# Editing a nanobody against a Streptomyces nuclear transport factor 2 family protein

The target was a nuclear transport factor 2 family protein from Streptomyces.

Target sequence: MTQTTTAVIDRYITLFDRLAHDPAAPEEILALFAPDATVQLFEGQEALVGISALEELYGGFAQGMVDSKHVWTTTKLDDGRIELRWLHASRRVDDRLVALSGVEYVALDADGLITSLDNRMVTSDSRL

Starting nanobody, numbered sequentially along the chain: QVQLVESGGGSVQAGGSLRLSCAASGQPLLSLNVGWFRQAPGKEREGVAALIPLLSNKYYADSVKGRFTVSLDNAKNTVYLQMNSLKPEDTALYYCAAPSMGVRLTIFSKKYKYWGQGTQVTVSA

The two are predicted to dock like this:
Amino acid sequence: MTQTTTAVIDRYITLFDRLAHDPAAPEEILALFAPDATVQLFEGQEALVGISALEELYGGFAQGMVDSKHVWTTTKLDDGRIELRWLHASRRVDDRLVALSGVEYVALDADGLITSLDNRMVTSDSRL
Amino acid sequence: QVQLVESGGGSVQAGGSLRLSCAASGQPLLSLNVGWFRQAPGKEREGVAALIPLLSNKYYADSVKGRFTVSLDNAKNTVYLQMNSLKPEDTALYYCAAPSMGVRLTIFSKKYKYWGQGTQVTVSA
Repeated sequence: MTQTTTAVIDRYITLFDRLAHDPAAPEEILALFAPDATVQLFEGQEALVGISALEELYGGFAQGMVDSKHVWTTTKLDDGRIELRWLHASRRVDDRLVALSGVEYVALDADGLITSLDNRMVTSDSRL
Repeated sequence: QVQLVESGGGSVQAGGSLRLSCAASGQPLLSLNVGWFRQAPGKEREGVAALIPLLSNKYYADSVKGRFTVSLDNAKNTVYLQMNSLKPEDTALYYCAAPSMGVRLTIFSKKYKYWGQGTQVTVSA
């Protein structure tokens, strides 16, 4: 496991949580991505491709969250990707609490930029 | 594959309220961008409201802002359209649709793949 791969993931999650209250966070999180990077939000769905689509995604999260907290861990896989296991709690602009969890597979290029995030939602329950 | 079933339509006098339900099956609600549409006789289908559950983004057509509210229940995999202060011009067949492509919240019907069968709302003067 290299320090560069865990550092980028740690920055990504830290910036994600800052989307709730830091107007600079959307631009900073986009800077972690390669230009043609892909994000698959749910297994089996068409991936978002490129910076314009990702700007809409993280801008949407920024507009919808007023608080955001992650806990996570990472494991380097044999194919060079990082397996990111995460828990996320957020308070949304309509005062709902949303608790999600999942597994995300992250690929980086040689410069340490994210080339793909493939997310697999494991649980979500907001009845509490 | 997603199935959508609307319910909750009916007849009500002007000023009344109705709540429509859109029950989704086949995929979790959090993975679906949902649009509400309506069609009055002889008119084009028009977008009424849209919701991206993952992002909590909601949009309303100008004609319904302040009167209609979308909400969701993840446990029931269901989206609701609460319609208050109903007017005769709200009379229409109401549809829910999902998913739209991408993360854009849209009221353009061409962007939606799966549609319910519709539920009738009739508002009398």

All structures and binding changes described here are computational predictions, not experimental observations.

## 1. L54→A and L55→I

The CDR2 edits L54→A and L55→I were predicted to weaken binding relative to the starting design, which remained the working design. Binder L54 had rested against target L41, F42 and F61, with a backbone hydrogen bond to target R92, while binder L55 lay on the helix at target G60 and F61. The variant could not be placed reliably on the target. Alanine removes most of leucine's hydrophobic surface and isoleucine branches closer to the backbone, so either edit could have spoiled the fit.

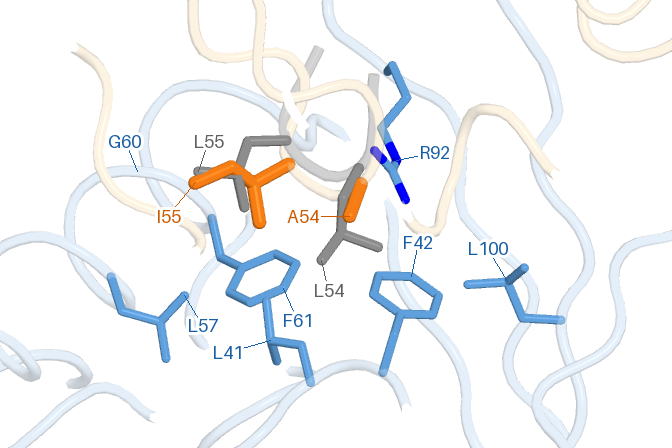
Binder edits L54→A and L55→I near target L41, F42, F61 and R92, with old side chains in gray, new ones in orange and target residues in blue. Here and below, any dashes link polar atoms that lie close in one sampled model; the text follows the consensus of the predictions, so the two can differ.

## 2. M101→F

With M101→F in CDR3, the modelled interaction got stronger. The methionine had only grazed target E46, whereas the phenylalanine settled against target L41 and F42. A rigid aromatic ring probably covered these hydrophobic loop residues better than the flexible methionine could. F101 joined the working design.

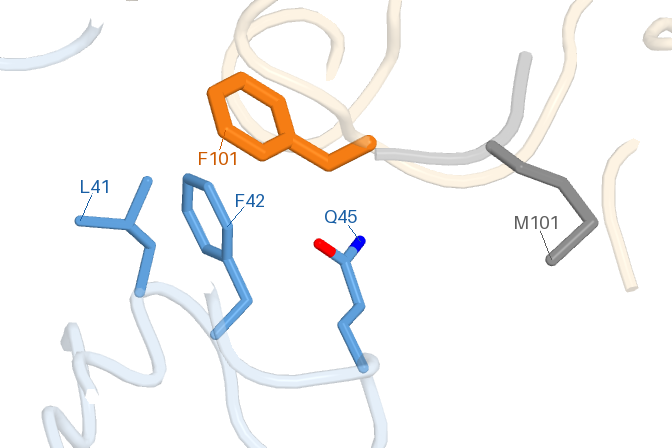
Binder edit M101→F beside target L41, F42 and Q45, with the old binder laid onto the new pose.

## 3. L54→W and L55→Y

The variant carrying L54→W and L55→Y ranked far lower than the working design and was discarded. The two binder leucines had covered target F42, G60 and F61, but their replacements yielded no dependable pose. Although aromatic rings can pair well with phenylalanines, one or both may have been too bulky for this site.

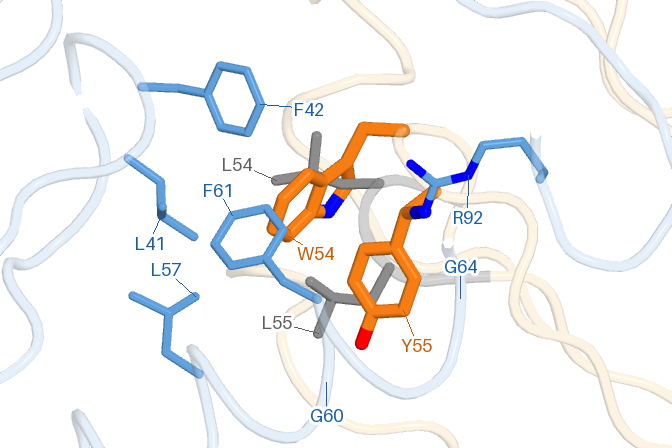
Binder edits L54→W and L55→Y near target F42, G60, F61 and R92.

## 4. L54→E

On its own, L54→E was expected to hurt binding severely, and it was not kept. The leucine's contacts with target F42 and F61 gave way to an uncertain placement of the whole binder. Target R92 might seem a natural partner for glutamate, but its hydrogen bond had been to the binder's backbone. The side chain faced aromatic rings, where burying a charge was probably costly.

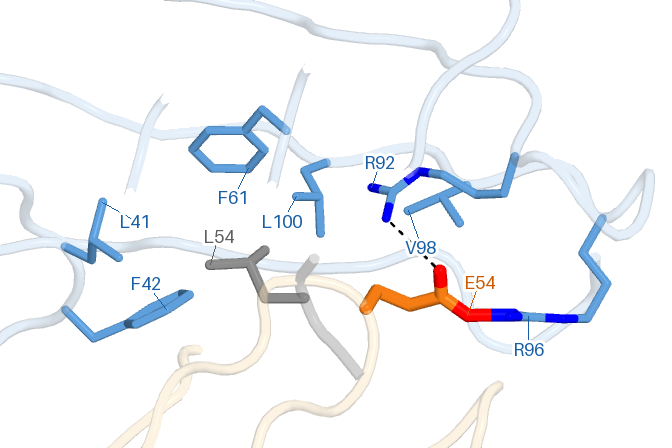
Binder edit L54→E among target L41, F42, F61 and R92.

## 5. S31→W and L54→I

Combining S31→W in CDR1 with L54→I left predicted binding about the same, so the working design was unchanged. Binder S31 had touched target F42 and made a backbone hydrogen bond to target Q45. The tryptophan lost that bond but kept F42 and reached target V122 and T123. Binder I54 retained target F61 and the backbone bond to R92 while losing F42. Gains and losses may have cancelled, or both edits may have been nearly neutral.

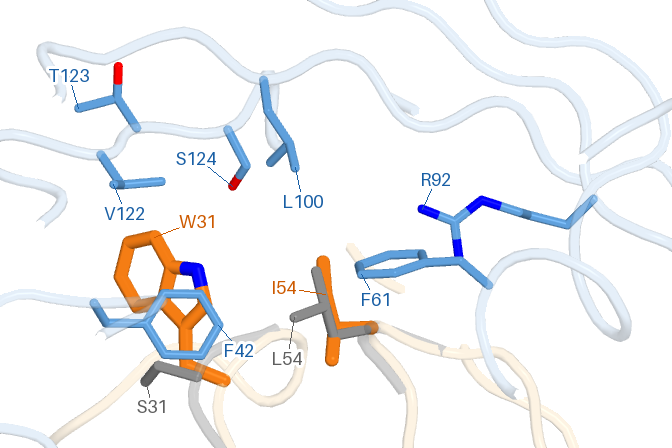
Binder edits S31→W and L54→I with target F42, F61, R92, V122 and T123.

## 6. L55→R

The single edit L55→R was predicted to weaken binding sharply and was dropped. Binder L55 had lain over target G60 and F61, and with arginine no reliable pose emerged. Glycine leaves a shallow space on a helix that a neighbouring hydrophobic group can fill. A long, charged side chain was probably ill suited to that space.

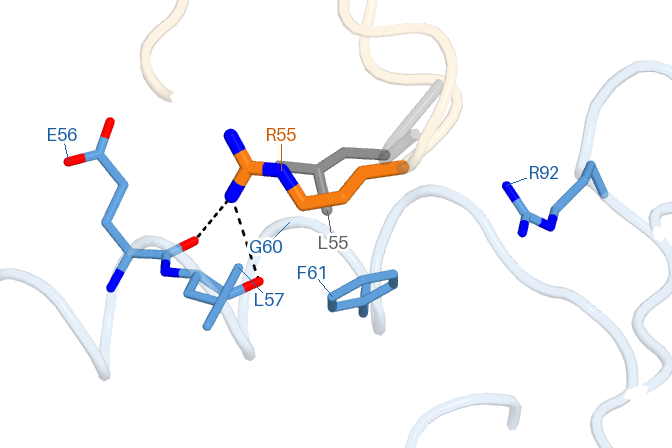
Binder edit L55→R beside target L57, G60 and F61.

## 7. S31→V and L54→E

Together, S31→V and L54→E ranked far below the working design and were set aside. Binder S31 and L54 had both touched target F42, but the variant's position was too uncertain to assign new contacts. Since L54→E alone had caused a similarly large drop, this round revealed little about valine at position 31.

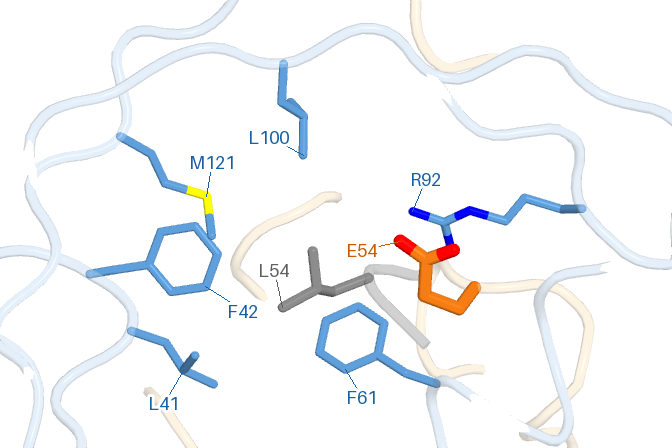
Binder edit L54→E near target F42, F61 and R92, with the variant laid onto the earlier design's pose.

## 8. P53→D

The modelled interaction became much weaker with P53→D in CDR2, and the proline was retained. Binder P53 had made only marginal contact with target R92, which did not explain why the variant had no convincing pose. Proline restricts the backbone, so it may have held the adjacent binder residues L54 and L55 in place. The nearby target arginines evidently did not make up for the replacement.

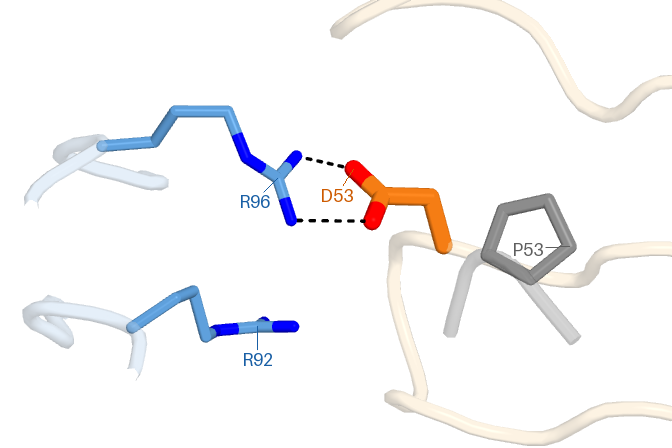
Binder edit P53→D near target R92 and R96.

## 9. L55→D and N57→G

The CDR2 pair L55→D and N57→G was expected to hurt binding badly and went no further. Binder L55 had covered target G60 and F61, while binder N57 only brushed target G60 and Q63. No trustworthy pose was found afterwards. Aspartate would bring charge to a hydrophobic contact and glycine could loosen the loop, but their effects could not be separated.

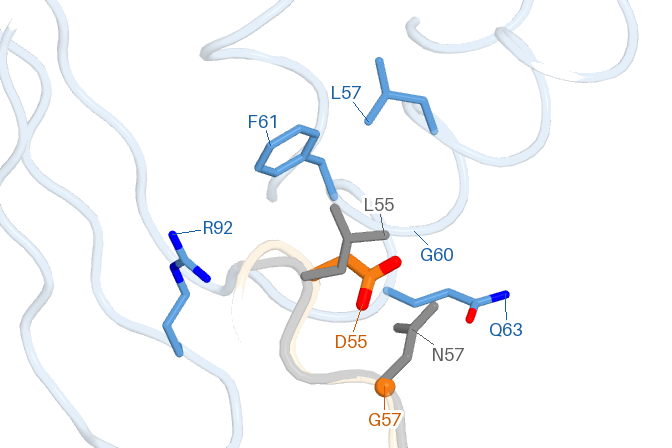
Binder edits L55→D and N57→G near target G60, F61 and Q63, with the variant laid onto the earlier design's pose.

## 10. S31→D and L55→I

When S31→D was paired with L55→I, the design ranked much lower, and neither edit was kept. Binder S31 had met target F42 and Q45, and binder L55 had met target G60 and F61, but the variant lacked a well-defined pose. Its recurrence from round 1 suggested that I55 fitted poorly despite being hydrophobic, although it was never tested alone.

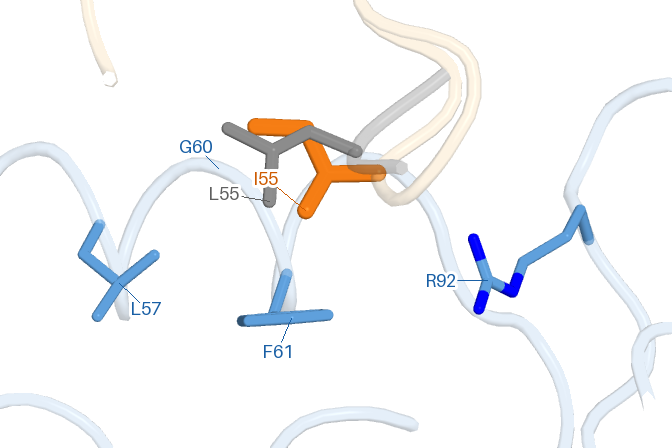
Binder edit L55→I beside target L57, G60 and F61.

## 11. L55→Y and R104→K

A large loss of binding was predicted for L55→Y with the CDR3 edit R104→K, so the working design stood. Binder R104 had formed a salt bridge with target E56, on the same helix that binder L55 touched. The variant could not be positioned with confidence. Lysine preserved the charge, whereas tyrosine added bulk and had also featured in round 3, making it the likelier cause.

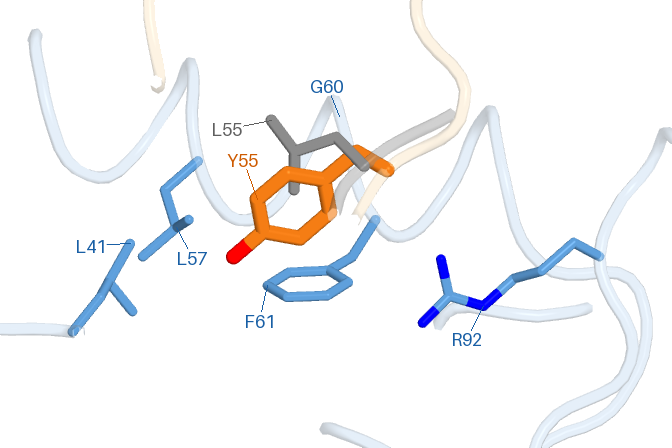
Binder edit L55→Y near target G60 and F61, with the variant laid onto the earlier design's pose.

## 12. S31→E and K58→T

The edits S31→E and K58→T, the latter in CDR2, were predicted to strengthen binding. Binder E31 stayed against target F42 and made a hydrogen bond to target T123, while the serine's backbone bond to target Q45 was not seen. Glutamate's length may have let it lie along the ring and still reach a polar partner. Binder K58 had by then only a faint contact with target D94, and T58 had no persistent contact. The new hydrogen bond was a plausible source of the gain, though neither edit was isolated. Both entered the working design.

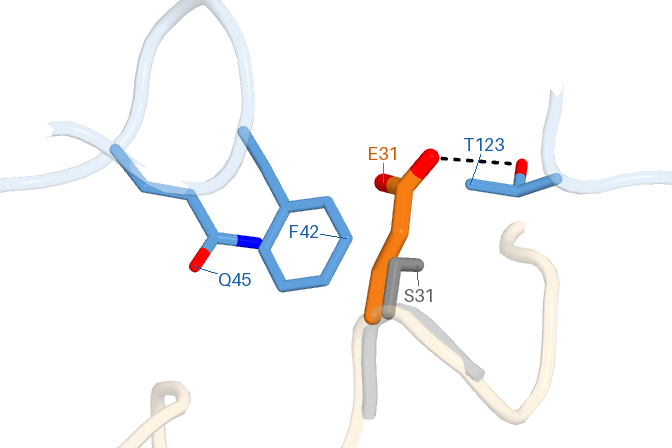
Binder edit S31→E with target F42, Q45 and T123.

## 13. E31→H and N57→Y

With E31→H and N57→Y, the modelled interaction weakened greatly, and the variant was rejected. Binder H31 lost the glutamate's contacts with target F42 and T123. The pose shifted, and binder Y57 met target F42 and hydrogen-bonded to target Q45, whereas N57 had rested on target G60. Binder P28 also left target T123, and binder S56 lost its packing and hydrogen bond with target R92. The tyrosine's new contacts apparently did not offset these losses.

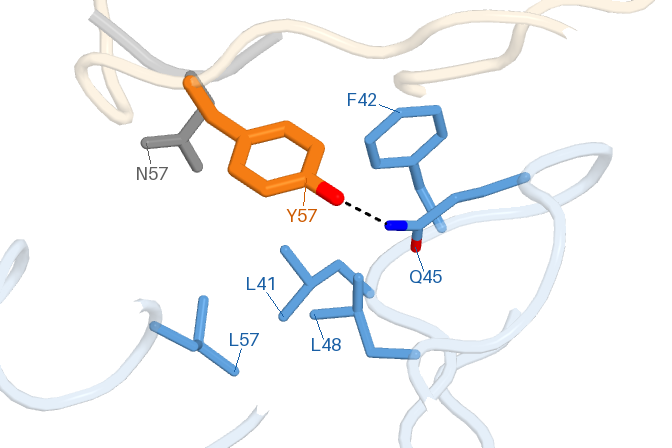
Binder edit N57→Y near target L41, F42 and Q45, with the old binder laid onto the new pose.

## 14. L54→V and R104→K

The combination of L54→V and R104→K ranked lower and was not adopted. Binder V54 kept target F42 and the backbone bond to target R92 but no longer reached target L41 or F61, consistent with its shorter side chain. Binder K104 lost the arginine's packing and salt bridge with target E56, and binder P28 lost contact with target T123. Either edit could have contributed.

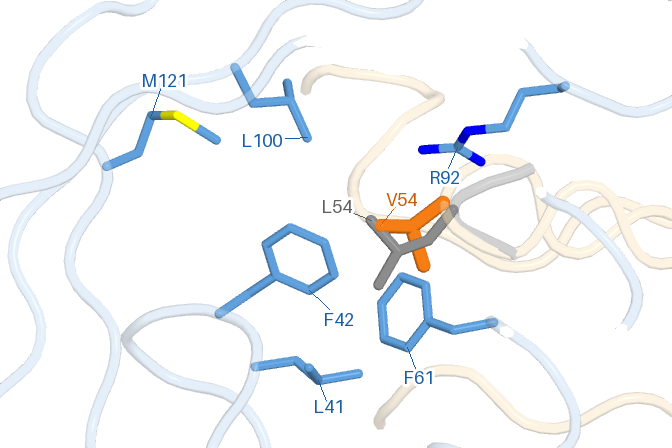
Binder edit L54→V among target L41, F42, F61 and R92.

## 15. S100→N and R104→K

In CDR3, S100→N with R104→K was expected to help binding, and both edits were carried forward. Binder S100 had had no lasting contact, whereas the longer asparagine reached target Q45. Binder K104 lay against target E56 without the arginine's salt bridge. The added contact may have driven the gain, but asparagine was not tested alone. The salt bridge appeared dispensable here, suggesting that the leucine edits had mattered more in rounds 11 and 14.

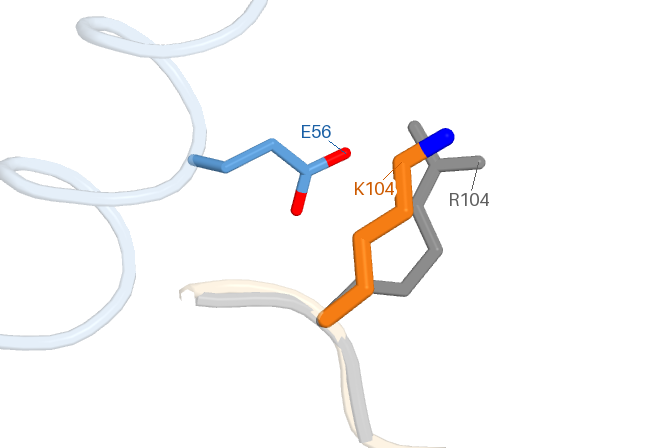
Binder edit R104→K beside target E56.

## The resulting design and the target's preferences

The best design carried S31→E, K58→T, S100→N, M101→F and R104→K. It ranked far higher than the starting design, and its interface was predicted with confidence.

Final nanobody: QVQLVESGGGSVQAGGSLRLSCAASGQPLLELNVGWFRQAPGKEREGVAALIPLLSNTYYADSVKGRFTVSLDNAKNTVYLQMNSLKPEDTALYYCAAPNFGVKLTIFSKKYKYWGQGTQVTVSA

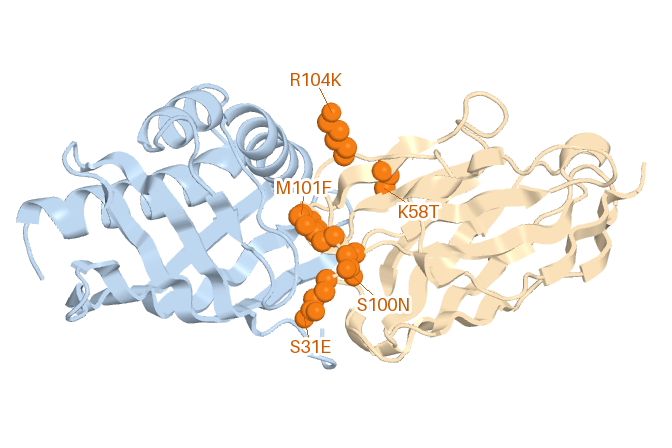
The final complex, with the target in pale blue, the binder in pale orange and side chains that differ from the start as orange spheres.

The predictions favored hydrophobic coverage of target L41, F42, G60 and F61, supplied by leucines at binder positions 54 and 55 and phenylalanine at 101. Binder V103, never edited, extended that coverage to target L48 and L57. Around this core, binder S56 and the backbone of L54 hydrogen-bonded to target R92, and S56 also to target R96. The best design had a long polar residue at 31 reaching target T123, asparagine at 100 against target Q45, and backbone bonds from E31 and F101 to Q45. Either arginine or lysine could serve at binder position 104, beside target E56.

The predictions argued against introducing charge at binder positions 53 to 55, even with target arginines nearby. Variants with smaller residues at 54, large aromatics at 54, 55 or 57, or isoleucine at 55 also ranked lower, though always alongside another edit. Only isoleucine at 54 appeared tolerable as a replacement for either leucine. Overall, the predictions favored preserving P53, L54 and L55 while adding contacts from CDR1 and CDR3.